Mutations in a minibinder against a DUF2147 domain-containing protein

Target, a DUF2147 domain-containing protein from Marinilabiliaceae (possibly a single domain of it): MKKYLLSFALLLFTLASFGQKNTRIIGTWLTQDGDSKVSISQDADGTFVGQIIWLKNPTEENGSHKLDKHNPDEDLQKRKIIGLNILERFTYNDDEGEWTNGTIYDPKSGNTYKCYMWFDGNPNKLQVKGYIGFSLIGKKVSWTRVVGDA

Starting binder, 92 residues: EEIEKLLKKFKEEIKFLVKNLDEESIIKMKLEEFLEQAEKNKEGAEEFLEALLNGKGDDFDFFGKDDDDEDDEENRYLARILKSIAEKVQSQ

Predicted complex (target, then binder):
């Protein structure tokens, strides 16, 4: 009985290690426009989230911090853009090799889009596609992994 | 109810356009794929049509400006065609 429990525990440990392929997305990413860096991490519930940690131009011309002023919720408009969670609730789909079921928020427009992300053979270039409704028609951008600098 | 009625007209106009496109047309192929997806996901198609009519398709800028991918250009052209059709059926 105890020998089978130990063997079963080792099997579960190896299965958990095998599932770490979904963590390839974790890291700091420079957006395609070069204007921001997004830190992607895994939340406590196992989903993936992304937070703006850097802006090329973090202040307005008058020196005040850039705010989330286009947010459709007036109560959120005064929060700083740096620190915003813009990628939310992504899960990894093993069958498609994609992070899916999540959303991307664009503070420039105040719009939220359904979103999925994947790699095309280059682990340092993350493909990001946003859409409304269903995924056939949308916009795709590529984000570049930031190495050695957060 | 209104979005369902508009979606029906929207799909009919797309089917009419598809009949008049060359068999080898990439736009024809993409429109046929759109119709198939719209049949499988009515709620998603309604949401997409609403977004077109509210102008949200023009605001797809989420952290990307320098995109010269040919597939992206074809998808942008497709989106403009679909928006034109959506506006036509709404005005009827």
């Amino acid at each position: 009985m105890k020998k089978y429990l130990l063997s079963f525990a080792l099997l579960l440990f190896t299965l958990a290690s095998f599932g770490q392929k979904n963590t390839r997305i974790i890291g700091t990413w420079l957006t395609q426009d070069g204007d921001s860096k997004v830190s992607i991490s895994q939340d406590a519930d196992g989903t993936f989230v992304g937070q703006i940690i850097w802006l090329k131009n973090p202040t307005e011309e008058n020196g005040s911090h850039k705010l989330d002023k286009h947010n459709p919720d007036e109560d959120l408009q005064k929060r700083k853009i740096i620190g915003l969670n813009i990628l939310e609730r992504f899960t990894y789909n093993d069958d498609e090799g994609e992070w899916t079921n999540g959303t991307i928020y664009d503070p420039k427009s105040g719009n939220t889009y359904k979103c999925y992300m994947w790699f095309d053979g280059n682990p340092n270039k993350l493909q990001v596609k946003g859409y409304i409704g269903f995924s056939l028609i949308g916009k795709k951008v590529s984000w570049t992994r930031v190495v050695g600098d957060a | 109810e209104e979005i369902e009625k508009l979606l029906k007209k929207f799909k009919e106009e797309i089917k009419f356009l598809v009949k008049n496109l060359d068999e080898e047309s990439i736009i024809k192929m993409k429109l046929e794929e759109f119709l198939e997806q719209a049949e499988k996901n009515k709620e998603g198609a309604e949401e997409f049509l609403e977004a077109l009519l509210n102008g949200k398709g023009d605001d797809f800028d989420f952290f990307g400006k320098d995109d010269d991918d040919e597939d992206d250009e074809e998808n942008r052209y497709l989106a403009r065609i679909l928006k034109s059709i959506a506006e036509k059926v709404q005005s009827q």

The site on the target spanned strands bearing Ile104, Tyr113, Lys114, Lys139 and Trp143, a polar loop around Gln32 and Asp33, and a hydrophobic loop containing Ile132, Phe134, Leu136 and Ile137. All structures and binding effects described here were computed, not measured. Every mutation was made in the binder, on the running best. This was initially the starting design, which could not be placed reliably on the target.

In the first trial, Gln37 to Leu with Phe48 to Val was predicted to bring a large improvement in binding. The complex now had a defined pose. Leu37, in helix 2, packed against target Phe134 and Leu136, and Val48, in helix 3, against target Ile132, Phe134 and Ile137. Aliphatic side chains of modest size plausibly suited this hydrophobic loop, although neither mutation could be credited alone. Both were carried forward.

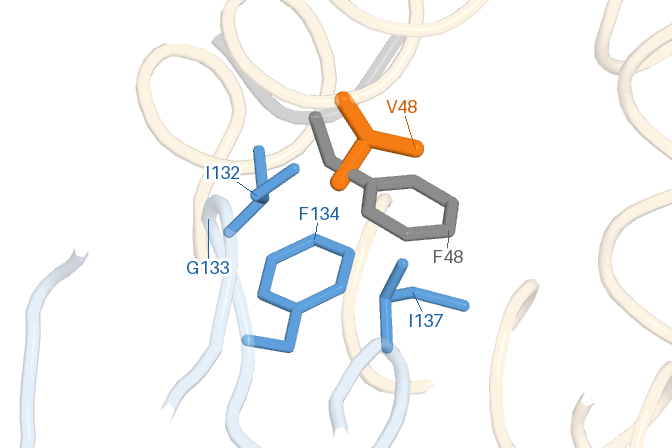
Binder Phe48 to Val, with the old side chain in gray, the new one in orange and target Ile132, Gly133, Phe134 and Ile137 in blue. These views use one predicted model apiece and draw its polar contacts as dashes; the description keeps to bonds found in a majority of the models.

The variant with Phe34 to Met and Gly57 to Asn, modelled with the target, appeared to be a weaker binder. In helix 2, Phe34 had reached both Phe134 and Ile137 of the target, whereas Met34 met only Phe134. Loop position 57 merely grazed the target with either residue. Reduced coverage of the hydrophobic loop may have contributed, and the pair was discarded.

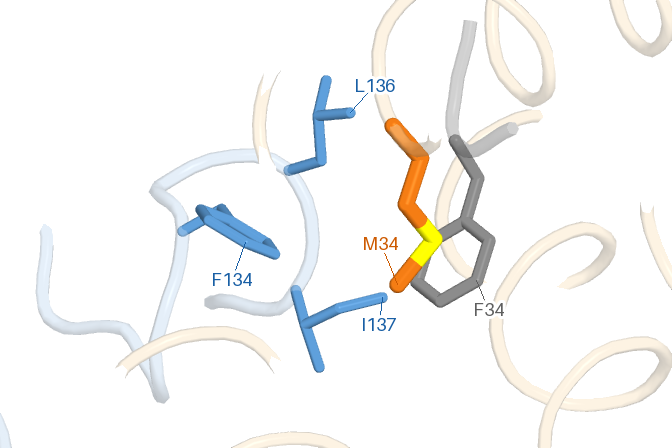
Binder Phe34 to Met, beside target Phe134, Leu136 and Ile137.

Introduced together into the binder's long loop, Asp59 to Gly and Asp66 to Ser were a predicted setback. Asp59 had brushed target Asp106, Ser109, Asn111 and Tyr113, while Gly59 made no lasting contact. Asp66 had formed a salt bridge with target Lys139, which uncharged serine could not replace. That loss, or the added flexibility of glycine, could account for the result. Neither mutation was kept.

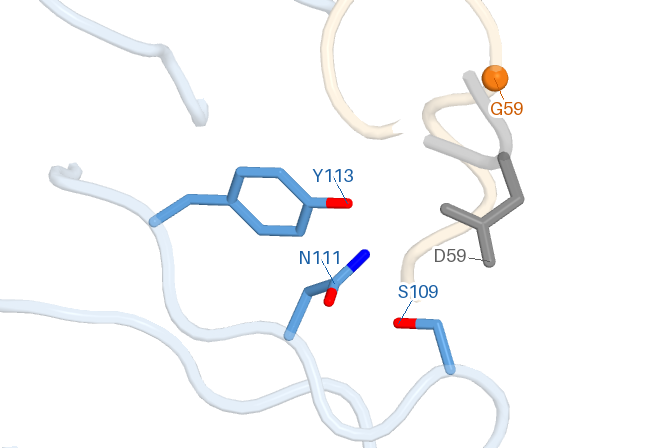
Binder Asp59 to Gly, near target Ser109, Asn111 and Tyr113.

The sequence containing Lys65 to Ser was computed to bind about as tightly as the running best. This loop position exchanged packing against target Asp33 for a backbone hydrogen bond to target Lys139. A backbone bond needs no particular side chain, and the lysine seemed dispensable. The running best was unchanged.

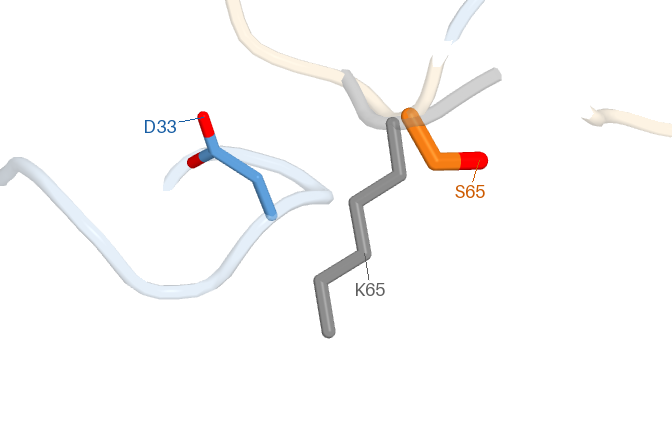
Binder Lys65 to Ser, next to target Asp33.

When the binder took on Lys56 to Met, the predicted result was a loss of binding. Both side chains lay against target Asn111, Tyr113 and Ile132, but only lysine donated a hydrogen bond to the backbone of target Thr112. Binder Val48 also lost contact with target Ile137. Methionine resembles lysine's nonpolar stem without its amino group, which suggested that the polar tip mattered at this loop position. Lys56 was retained.

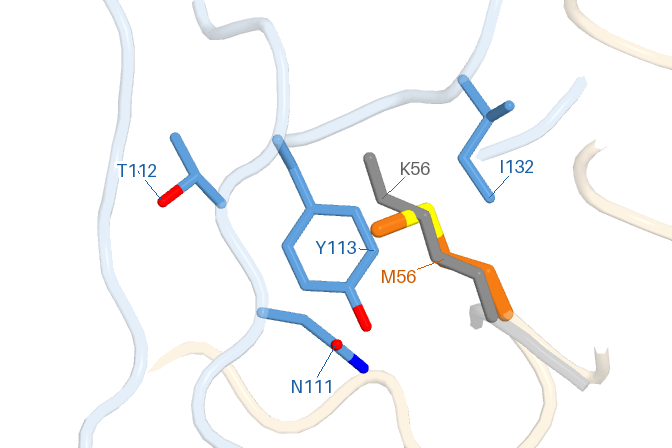
Binder Lys56 to Met, with target Asn111, Thr112, Tyr113 and Ile132.

Modelled in complex, the variant with Asp22 to Pro and Val48 to Phe seemed a far weaker binder, and no reliable pose remained. Asp22, in a loop, had made no stable contact with the target, whereas Val48 had sat against target Ile132, Phe134 and Ile137. The starting design also had Phe48 and lacked a defined pose, so the ring may have been too bulky here, though proline could also have disturbed the fold. Both mutations were dropped.

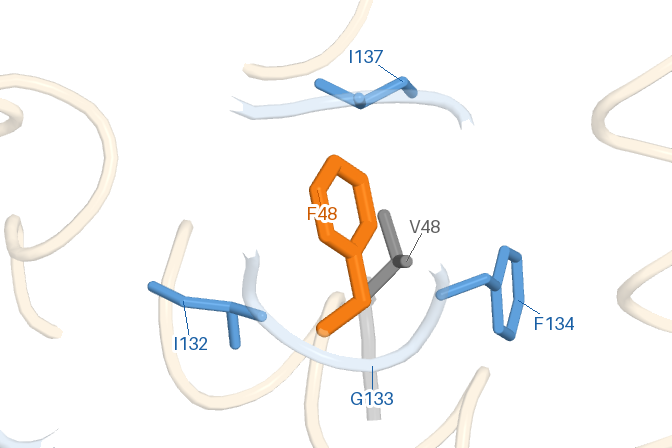
Binder Val48 to Phe, with target Ile132, Gly133, Phe134 and Ile137.

Introduced into helix 3, Ala51 to Gly was a large predicted improvement. Ala51 had packed against target Ile132, which glycine only skimmed. Elsewhere, binder Phe63 gained contact with target Asp106, and binder Gly64 formed a backbone hydrogen bond to target Gln32. Removing the methyl group may have let the binder settle differently, but the local contacts did not explain so large a gain. This variant became the running best.

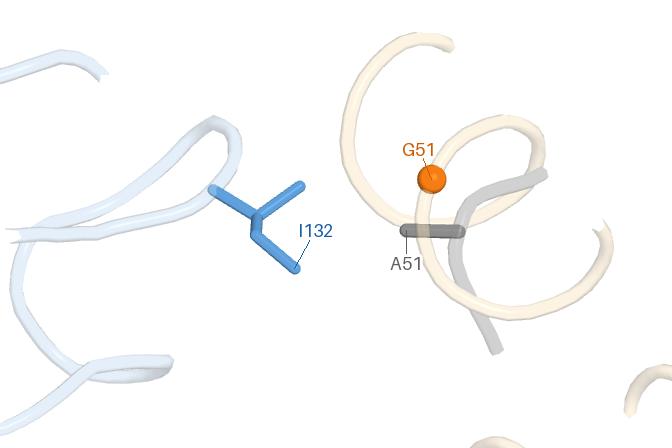
Binder Ala51 to Gly, beside target Ile132.

The sequence containing Phe63 to Asp and Asp67 to Pro was predicted to bind more loosely. Loop residue Phe63 had packed among target Thr31, Ile86, Asp106, Pro107 and Trp143. Asp63 hydrogen-bonded to target Trp143 and the backbone of Gln32 and Asp33, but gave up much of that packing and brought its negative charge close to Asp33. Pro67 lost the aspartate's faint contact with target Gln32. A carboxylate probably suited this partly hydrophobic pocket poorly, although proline's effect was not separated. The pair was discarded.

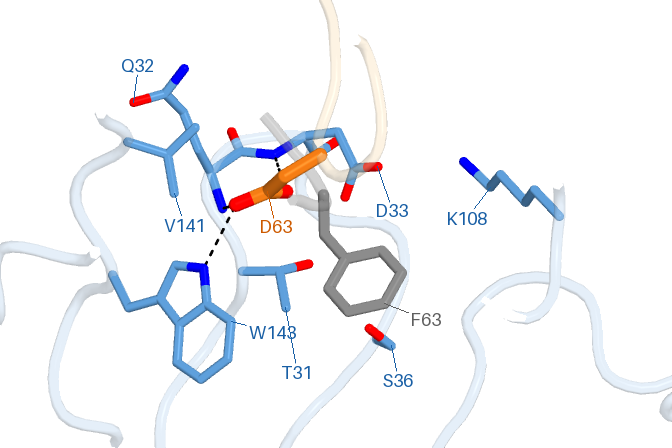
Binder Phe63 to Asp, among target Thr31, Gln32, Asp33, Val141 and Trp143.

With Phe60 to Ile and Asp72 to Asn, the binder showed essentially no change in computed binding. In the long loop, Ile60 kept the ring's contacts with target Tyr113, Ile137, Gly138 and Lys139, losing only Ile132. In helix 4, Asn72 no longer packed against target Lys140 but preserved the hydrogen bond to its backbone. Each replacement thus did most of the original's work, and the running best stood.

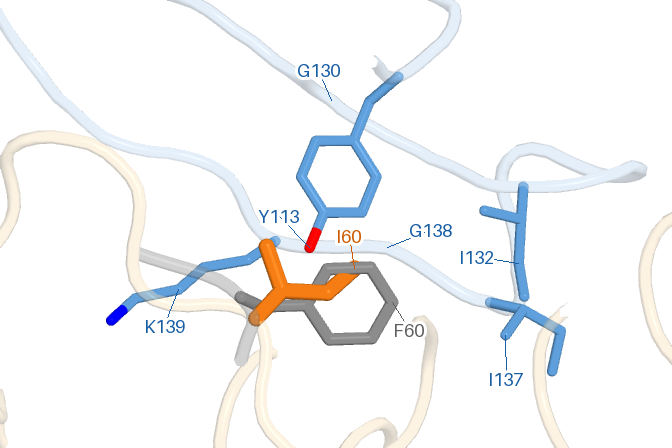
Binder Phe60 to Ile, with target Tyr113, Ile132, Ile137, Gly138 and Lys139.

The modelled variant with Gly44 to Asn and Asp72 to Asn appeared to be a stronger binder. Gly44, in helix 3, had scarcely reached target Gly133 and Phe134. Asn44 packed against both and hydrogen-bonded to target Lys114 and the Gly133 backbone, to which binder Glu47 now also bonded. Asn72 behaved as in the previous trial. The new polar contacts made position 44 the likelier source of the gain, but Gly44 to Asn was not tested alone. Both mutations joined the running best.

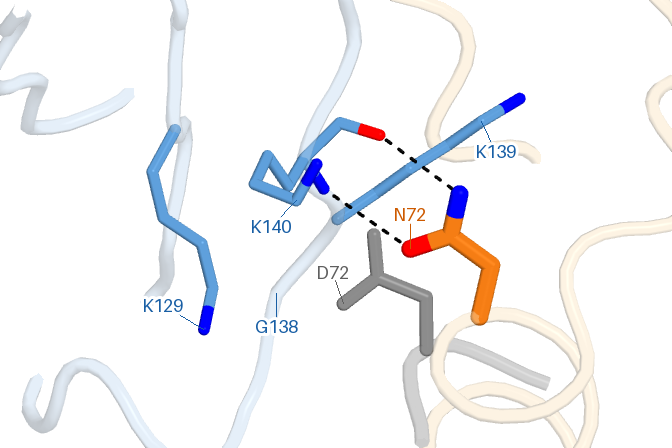
Binder Asp72 to Asn, near target Lys129, Gly138, Lys139 and Lys140.

Introduced into the long loop, Phe60 to Met and Phe62 to Leu were predicted to be neutral. Met60 stayed against target Tyr113, Gly138 and Lys139, and traded Ile132 and Ile137 for Gly130. Leu62 kept packing on target Ile104, Tyr113, Gly130 and Lys139 but lost Val141, and its backbone hydrogen bond moved from target Trp143 to Asp106. Nonpolar bulk appeared to suffice without aromatic rings. The pair was not adopted.

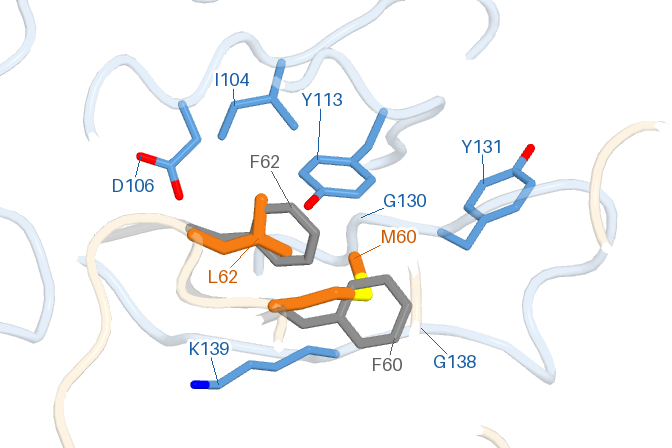
Binder Phe62 to Leu and Phe60 to Met, with target Ile104, Asp106, Tyr113, Gly130 and Lys139.

The sequence containing only Phe60 to Met was expected to bind with much the same tightness. Met60 again lay against target Tyr113, Gly138 and Lys139, without the ring's contacts to Ile132 and Ile137 or the backbone bond to Lys139. Those contacts seemed expendable, or were offset by a new hydrogen bond from binder Asp59 to target Asn111. Phe60 remained.

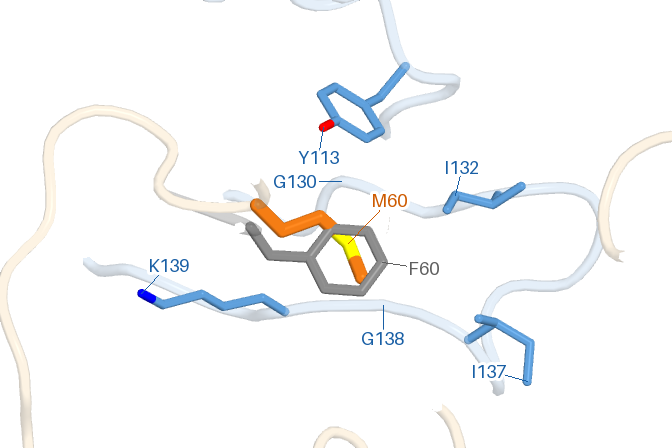
Binder Phe60 to Met, with target Tyr113, Ile132, Ile137, Gly138 and Lys139.

When the binder took on Gly57 to Ala and Phe60 to Met, predicted binding stayed about the same. Ala57, like glycine, only grazed target Ile132. Met60 this time matched the ring's packing, including target Ile132 and Ile137, though not its backbone bond. The similar outcomes despite shifting contacts suggested that position 60 was tolerant. Neither mutation was carried forward.

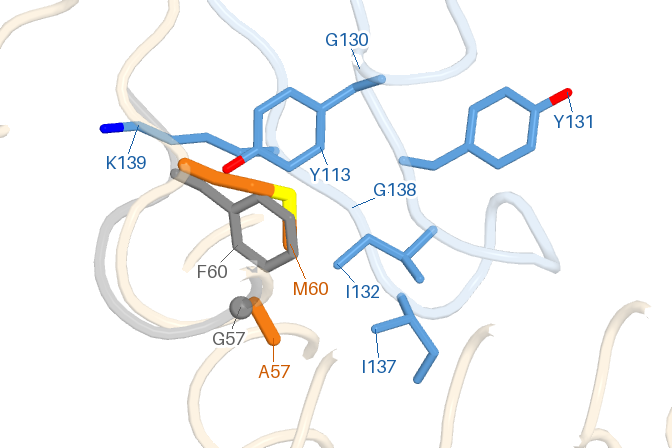
Binder Phe60 to Met and Gly57 to Ala, near target Tyr113, Ile132, Ile137 and Lys139.

The Asn44 to Phe variant, modelled with the target, looked a much weaker binder. The ring still packed against target Gly133 and Phe134 but could not replace the hydrogen bonds to target Lys114 and the Gly133 backbone. Farther away, binder Phe63 lost contact with target Ile104 and Trp143. The position apparently called for a compact polar group despite its hydrophobic neighbour, and Asn44 was retained.

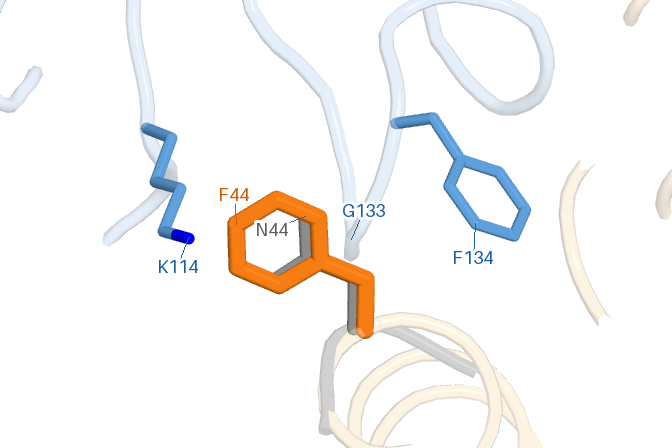
Binder Asn44 to Phe, beside target Lys114, Gly133 and Phe134.

Introduced together, Ala38 to Val and Asn44 to Tyr were a large predicted setback. Position 38, in helix 2, touched target Phe134 only lightly with either residue. Tyr44 packed like the phenylalanine, and its hydroxyl restored neither of asparagine's hydrogen bonds. Binder Glu47 also lost its bond to the backbone of target Gly133. The resemblance to the previous trial implicated the ring at position 44, and the pair was discarded.

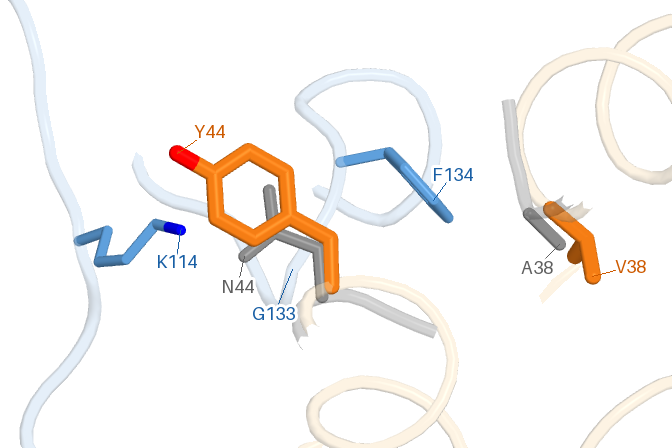
Binder Asn44 to Tyr and Ala38 to Val, with target Lys114, Gly133 and Phe134.

The best design overall carried Gln37 to Leu, Gly44 to Asn, Phe48 to Val, Ala51 to Gly and Asp72 to Asn. It had a confidently modelled interface and was predicted to bind far better than the starting design.

Final binder: EEIEKLLKKFKEEIKFLVKNLDEESIIKMKLEEFLELAEKNKENAEEVLEGLLNGKGDDFDFFGKDDDDEDNEENRYLARILKSIAEKVQSQ

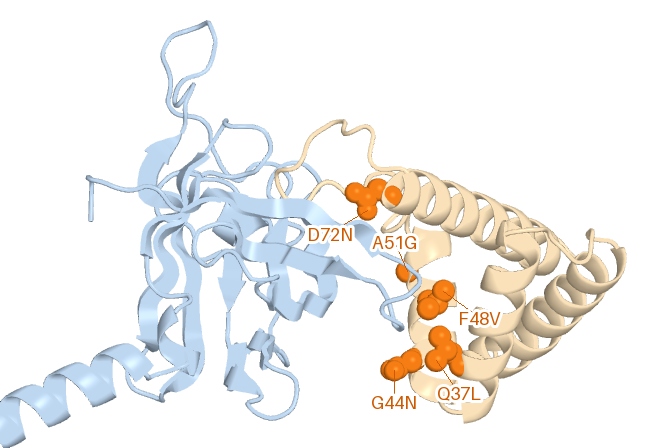
The final complex, with the target in pale blue, the binder in pale orange and side chains that differ from the start as orange spheres.

Overall, the predictions favored a binder that enclosed the target's hydrophobic loop with Phe34, Leu37 and a compact Val48, and had glycine rather than alanine at position 51. They favored polar groups where the target offered backbone partners: Asn44 at target Gly133 and Lys114, Lys56 at target Thr112, and either aspartate or asparagine at position 72 beside target Lys140. In the binder's long loop, positions 60 and 62 accepted aromatic or aliphatic nonpolar side chains, while Phe63 appeared best left in its pocket by target Trp143. The predictions argued against aromatic rings at position 44 and methionine at 56 and, less certainly because those mutations came in pairs, against phenylalanine at 48, methionine at 34, a negative charge at 63 and removal of the aspartates at 59 and 66.